# Substitutions in a minibinder against Pectinidae neuroglobin

Target, neuroglobin from Pectinidae (possibly a single domain): MEGTKTPLSSGDKILIKQSWSQFTSTGSLADVGVPMFAKLFADYPDVKTLFSFMREGGGSLESEAVRNHAEGVMGVVGTAVESIDNLEGLVPTVRSLGAKHYTYGAQTAHLGPVGECLLYAMEKKLKEKFTNETKLAWLKLYDVISVAFQDGLEEEGRKQG

Starting design, a 68-residue minibinder: SYKYFVIFLTSLMILRGQMRVKKLGPKTAKRAQKEVDAKKAKMDDKNPDDAQRVFLEIFDIVKKAEAE

Predicted structure:
């Protein structure tokens, strides 16, 4: 089934902005992102092995490389949150990346593990503040990104045949 | 294969780094952009190890430029 165009309501945007603000209110972006990577590497060992610093650094989650990647990923998420009222401006960029990655054999399902682990990290830190409604709002944001990426893959697939 | 997801994620992080450079003062932005462009030109964007290396180099360039 093609991903649906599920627009974020004003309430969804408020929940995303509030939870992101709460999630990042204590600790650096690296601090809040390391638990996401920890969960990712625990649940997806095949993904873990794709990060050279996990192979060479003895698997330490305290290395500078891990922390810089955690900051990078959280920074990308934060950029999306900053653009929440204008996500249509990000869609062409994500679609273009989808098209570029078609020849690499990328699939939209490949986005799932990071999304799962982000939600895990947020739920773990925010606990009861991370309500079901908040989780659903984040899943809608994930859907917007996934649909844009999938559209890019499909556009490129039609061109190459 | 998650190999291409890692490359995709890294591409997003590099793009964010470029956006951060554009927000710097004009002199610093010009210098930092030249450094970022040089690192991107050397990247094999089909190789996750190389993409990650280039990201970390760009990350350092951006962090240093922002501290100025």
């Amino acid at each position: 089934m093609e991903g649906t165009k599920t627009p974020l309501s004003s309430g969804d945007k408020i929940l995303i902005k509030q939870s992101w603000s709460q999630f990042t209110s204590t600790g650096s972006l690296a601090d809040v992102g390391v638990p996401m990577f920890a969960k990712l590497f625990a649940d997806y060992p095949d993904v873990k092995t794709l990060f050279s610093f996990m192979r060479e650094g003895g698997g330490s989650l305290e290395s500078e490389a891990v922390r810089n990647h955690a900051e990078g990923v959280m920074g990308v998420v934060g950029t999306a949150v900053e653009s929440i009222d204008n996500l249509e401006g990000l869609v062409p960029t994500v679609r273009s990346l989808g098209a570029k990655h078609y020849t690499y054999g990328a699939q939209t399902a490949h986005l799932g593990p990071v999304g799962e682990c982000l939600l895990y990290a947020m739920e773990k830190k925010l606990k009861e503040k991370f309500t079901n409604e908040t989780k659903l709002a984040w899943l809608k944001l994930y859907d917007v990104i996934s649909v844009a990426f999938q559209d890019g893959l499909e556009e490129e697939g039609r061109k190459q045949g | 294969s998650y190999k291409y997801f890692v490359i995709f994620l890294t591409s997003l992080m590099i793009l964010r780094g470029q956006m951060r450079v554009k927000k710097l003062g004009p002199k610093t932005a010009k210098r930092a952009q030249k450094e970022v462009d040089a690192k991107k030109a050397k990247m094999d964007d089909k190789n996750p190890d190389d993409a990650q290396r280039v990201f970390l180099e760009i990350f350092d360039i951006v962090k240093k430029a922002e501290a100025e």

The site is largely helical. In the starting design, the binder's first helix lies against hydrophobic target residues such as L50, V73, V76, L97 and L111. Its third helix runs past the target's A65, N68, H69 and E71, and a binder loop meets the target's K100 and Y104.

All structures and changes in binding described here come from prediction, not experiment. Each candidate is made from, and compared with, the working design, meaning the best one so far. Substitutions always refer to the binder.

## 1. L15K, K46R, K63Q

With L15K, K46R and K63Q, the candidate scores far below the starting design. No reliable pose emerges, so only the old contacts can be read. The binder's L15 grazes the target's T93, its loop residue K46 rests on the target's Y104, and its K63 forms a salt bridge with the target's E71. Neutral glutamine cannot keep that charge pair, but no single substitution can be blamed.

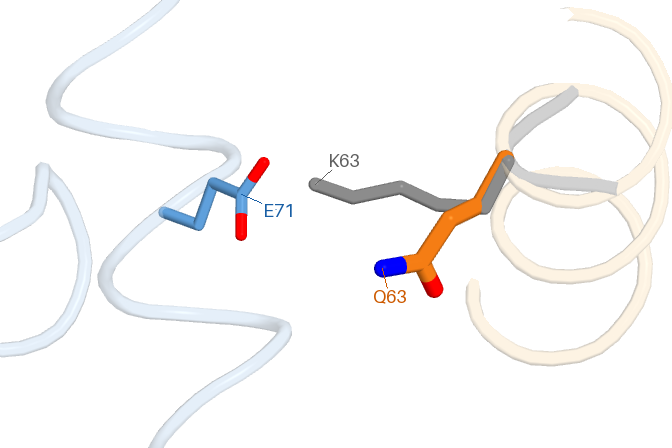
K63Q near the target's E71, with the variant laid onto the earlier pose, the old side chain in gray, the new one in orange and target residues in blue. These views use one predicted model apiece and draw its polar contacts as dashes; a bond that most other predictions lack is treated as absent in the text.

## 2. R16Y

R16Y, in the first helix, makes predicted affinity much higher. The arginine hydrogen-bonds to the backbone of the target's G75 and touches V76, whereas the tyrosine lies on the target's G72 and G75. Glycines leave a helix backbone exposed, which probably suits a flat ring. The binder's R20 also gains a salt bridge to the target's E71, and its K63 a hydrogen bond to the target's N68. This becomes the working design.

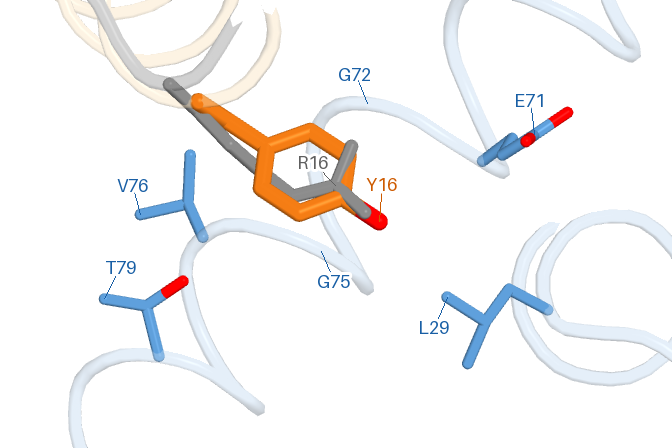
R16Y with the target's E71, G72, G75 and V76.

## 3. S1G, K3G, Y16N

The modelled interface deteriorates sharply under S1G, K3G and Y16N. The binder's G1 keeps the backbone hydrogen bond to the target's H110, but G3 only brushes the target's L50. N16 leaves the glycine patch for the target's V76 and T79, and the new polar links from the binder's R20 and K63 disappear. Losing the ring is a plausible cause, though glycine at position 3 may also loosen the helix. Y16 stays.

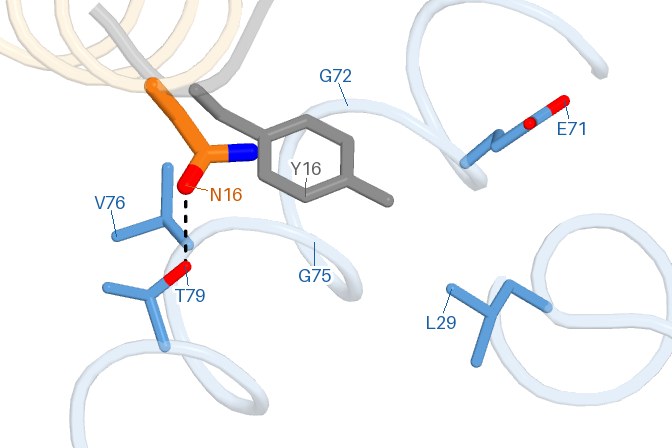
Y16N with the target's G72, G75, V76 and T79.

## 4. D45E

The loop substitution D45E leaves the score essentially unchanged. Like aspartate, glutamate forms a salt bridge with the target's K100 and a hydrogen bond with its Y104. The loop apparently accommodates the extra methylene, and the working design keeps D45.

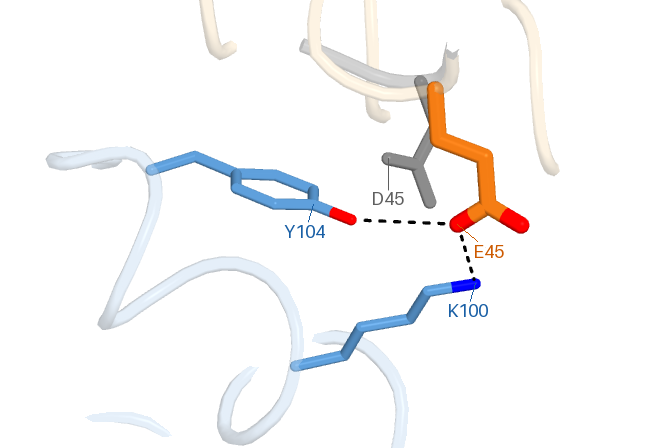
D45E with the target's K100 and Y104.

## 5. F5M, S11L, M19S

Together, F5M, S11L and M19S are computed to be favorable. The binder's M5 retains the phenylalanine's contacts with the target's H110, L111 and V114, and adds V47. L11 settles against the target's L97, which serine hardly reached, while S19 gives up methionine's contact with the target's T79. Fuller hydrophobic packing may explain the gain, though the contributions cannot be separated. All three are carried forward.

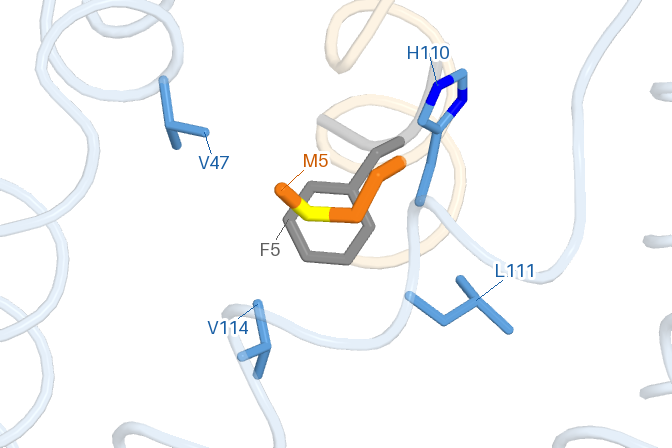
F5M with the target's V47, H110, L111 and V114.

## 6. M13E

M13E scores about level with the working design. Glutamate preserves methionine's packing on the target's H69, G72 and V73 and adds a hydrogen bond to H69, which the binder's L56 no longer touches. The new bond may only repay the cost of partly burying a charge. The substitution is not adopted here.

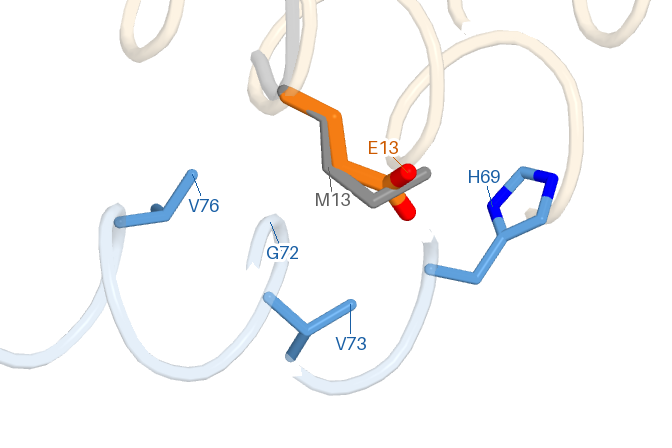
M13E with the target's H69, G72 and V73.

## 7. Y4R, L9R, F59W

A candidate bearing Y4R, L9R and F59W is markedly inferior by the score, and its placement on the target is uncertain. In the working design, the binder's Y4 contacts the target's Y104, its L9 the target's V73, and its F59 the target's N68, E71 and G72. Arginine at position 9 would bring a charge to a hydrophobic contact, a likely penalty, although either other change could contribute. None is kept.

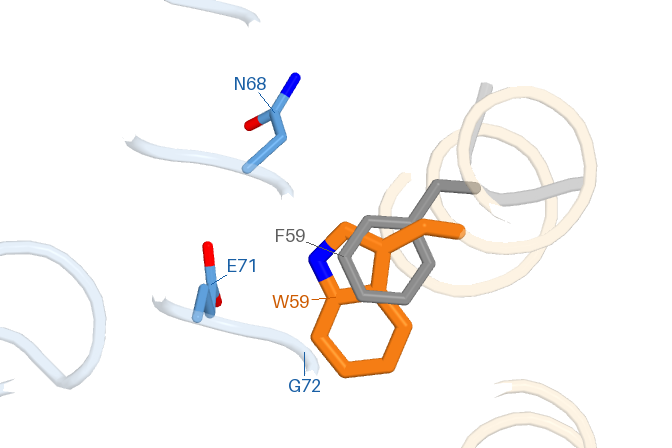
F59W with the target's N68, E71 and G72.

## 8. L12I, Q52Y, L56P

Predicted affinity is far lower with L12I, Q52Y and L56P, and the complex cannot be modelled with confidence. Beforehand, the binder's L12 sits on the target's V76 and L97, its Q52 hydrogen-bonds to the backbone of the target's L50, and its L56 meets the target's A65, N68 and H69. Proline lacks the amide hydrogen a helix needs and may distort the third helix, but its effect is not isolated. The candidate is dropped.

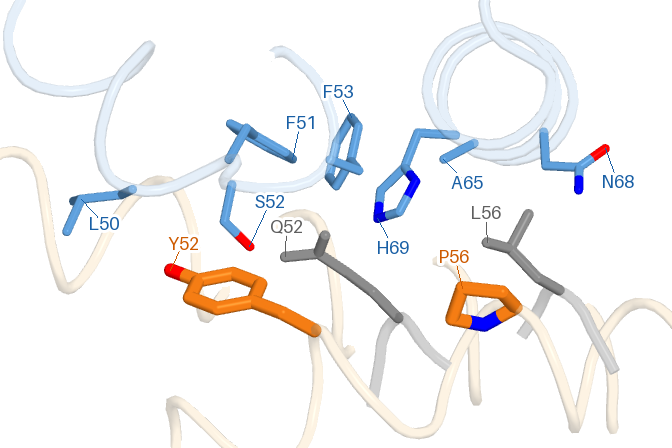
Q52Y and L56P with the target's L50, F51, A65, N68 and H69.

## 9. M13E, G17L

Pairing M13E with G17L improves the modelled interface. The binder's E13 hydrogen-bonds to the target's H69 and lies against G72 and V73. Neither glycine nor leucine at position 17 makes lasting contact with the target, yet M13E alone was neutral, which points to G17L, at least alongside E13. Leucine favors a helix more than glycine does and may steady this one. Along it, the binder's Y2, M5 and I7 gain contacts with the target's D46, P113 and Y104, respectively, although binder residues S1 and L56 lose some. Both substitutions join the working design.

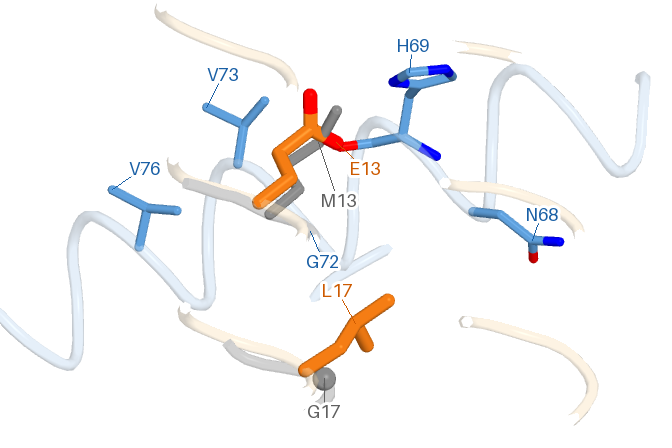
M13E and G17L with the target's H69, G72 and V73.

## 10. E13D

E13D is computed to be strongly unfavorable. Aspartate still touches the target's G72 and V73, but hydrogen-bonds to the V73 backbone instead of to H69. Methionine managed without an H69 bond, so its loss is unlikely to be the whole explanation. The shorter side chain probably holds its charge too near a hydrophobic surface, and it is also a poorer helix former. E13 is retained.

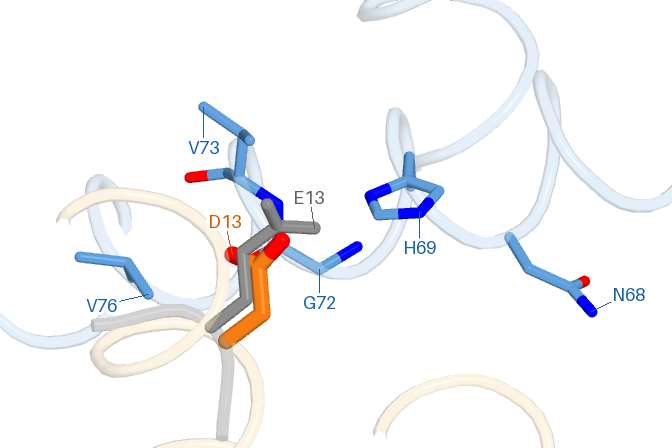
E13D with the target's H69, G72 and V73.

## 11. E13R

With E13R, the candidate falls far below the working design in score. Arginine keeps glutamate's partners, adds a hydrogen bond to the backbone of the target's H69 and reaches its V76. However, the binder's Y2 loses the target's Y44, and its Y4 loses the target's H101. The long, positive side chain may displace the helix, so richer local contacts need not mean a better design. E13 again stays.

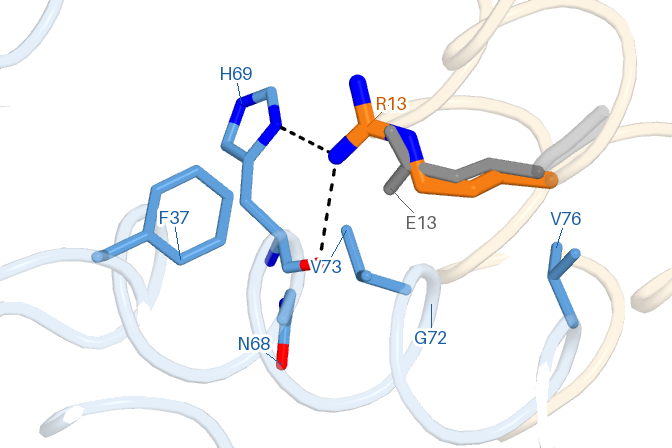
E13R with the target's H69, G72, V73 and V76.

## 12. R20K

R20K lowers predicted affinity. Lysine keeps the salt bridge to the target's E71, so the local contacts do not explain the decline. Farther along the helix, the binder's Y4 loses its backbone hydrogen bond to the target's H101 and its M5 loses the target's P113, hinting at a shift in seating. The arginine remains.

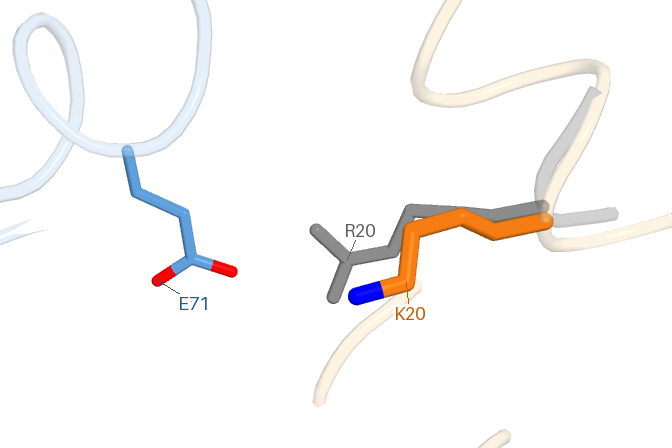
R20K with the target's E71.

## 13. V6F, F55Y

The combination of V6F and F55Y is inferior by the score. The binder's F6 meets the target's L50 and F51 just as valine does. Its Y55 stays on the target's N68 and H69, adding a hydrogen bond to the N68 backbone. Meanwhile the binder's Y4, M5 and I7 lose contacts, possibly because the bulkier residue 6 pushes them away. Neither change is adopted.

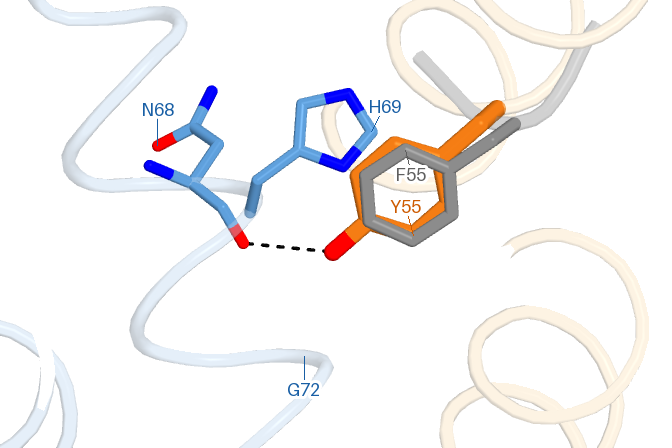
F55Y with the target's N68, H69 and G72.

## 14. M5V

The modelled interface deteriorates with M5V. Methionine spans the target's V47, L111, P113 and V114, whereas valine touches only the target's H110 and L111. The binder's F8 also loses its backbone hydrogen bond to the target's H101. Valine seems too short for a pocket that both methionine and phenylalanine reach across, and M5 is kept.

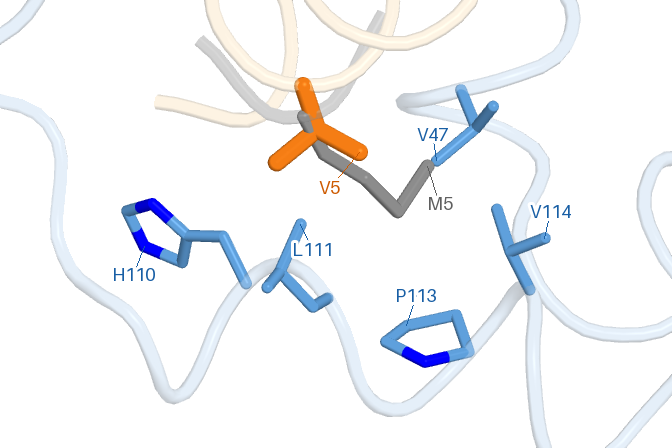
M5V with the target's V47, H110, L111, P113 and V114.

## 15. Y2W, Y4Q, F55Q

Y2W, Y4Q and F55Q together give a much lower predicted affinity. The binder's W2 keeps the target's Y44, V47 and P113 but not D46. Q4 holds only the target's Y104, where tyrosine also covers H101, G105 and A106, and Q55 keeps the target's H69 but loses N68. The binder's M5 loses much of its packing too. Reduced aromatic coverage is a reasonable but unproven cause, and the working design stands.

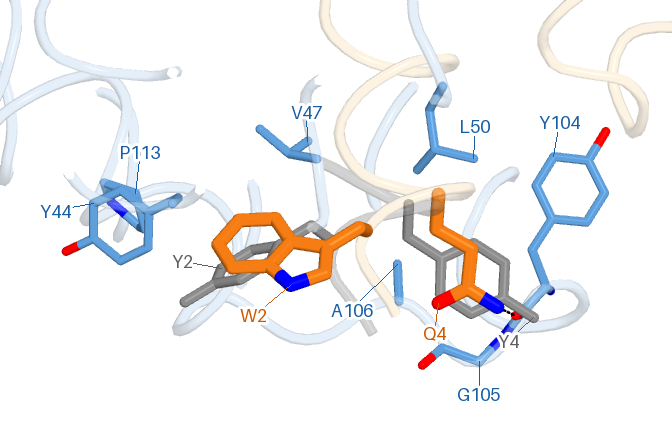
Y2W and Y4Q with the target's Y44, V47, Y104, A106 and P113.

## 16. K3E, F55W

K3E with F55W proves strongly unfavorable in the computation. The binder's E3 packs against the target's L50, which lysine only skims, and its W55 keeps phenylalanine's partners, the target's N68 and H69. The binder's Y2, Y4 and M5 each lose contact with part of the site. Charge reversal or the larger ring could be responsible, and the contacts do not say which. Both are discarded.

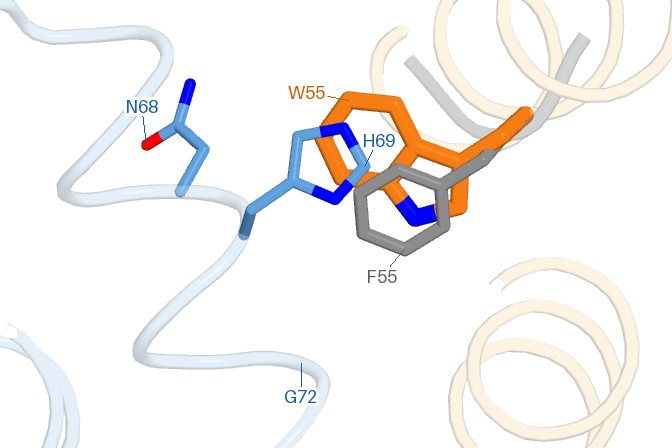
F55W with the target's N68, H69 and G72.

## The resulting design

Candidate 9 is the best overall, carrying F5M, S11L, M13E, R16Y, G17L and M19S. It scores far above the starting design, and its interface is predicted with confidence.

Final sequence: SYKYMVIFLTLLEILYLQSRVKKLGPKTAKRAQKEVDAKKAKMDDKNPDDAQRVFLEIFDIVKKAEAE

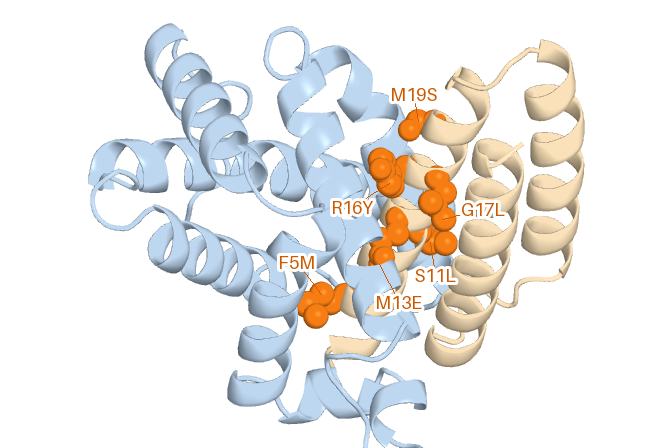
The whole final complex, with the target in pale blue, the binder in pale orange and side chains that differ from the start as orange spheres.

## What the predictions favor

The predictions favor a steady first helix with a largely hydrophobic face. In the binder, aromatic Y2 and Y4 cover the target's surface around Y44 and Y104, and position 5 suits a long nonpolar side chain. The binder's F8, never varied, lies among the target's V94, L97, H101, L111, I145 and F149, with binder leucines 9, 11 and 12 packing nearby. Position 13 accepts methionine or glutamate. The clearest single gain comes from tyrosine at 16, over the target's G72 and G75, and leucine at 17 appears to help indirectly.

Around this core, the predictions favor arginine at binder position 20 for the target's E71 and either acidic residue at 45 for the target's K100. On the third helix, the binder's D49 pairs with the target's R55, while its F55 and F59 cover the target's N68.

Substitutions to avoid are valine at 5, aspartate or arginine at 13, and lysine at 20. Arginine at 9, proline at 56 and replacements of Y4 or F55 are also suspect, but appear only in combination with other changes.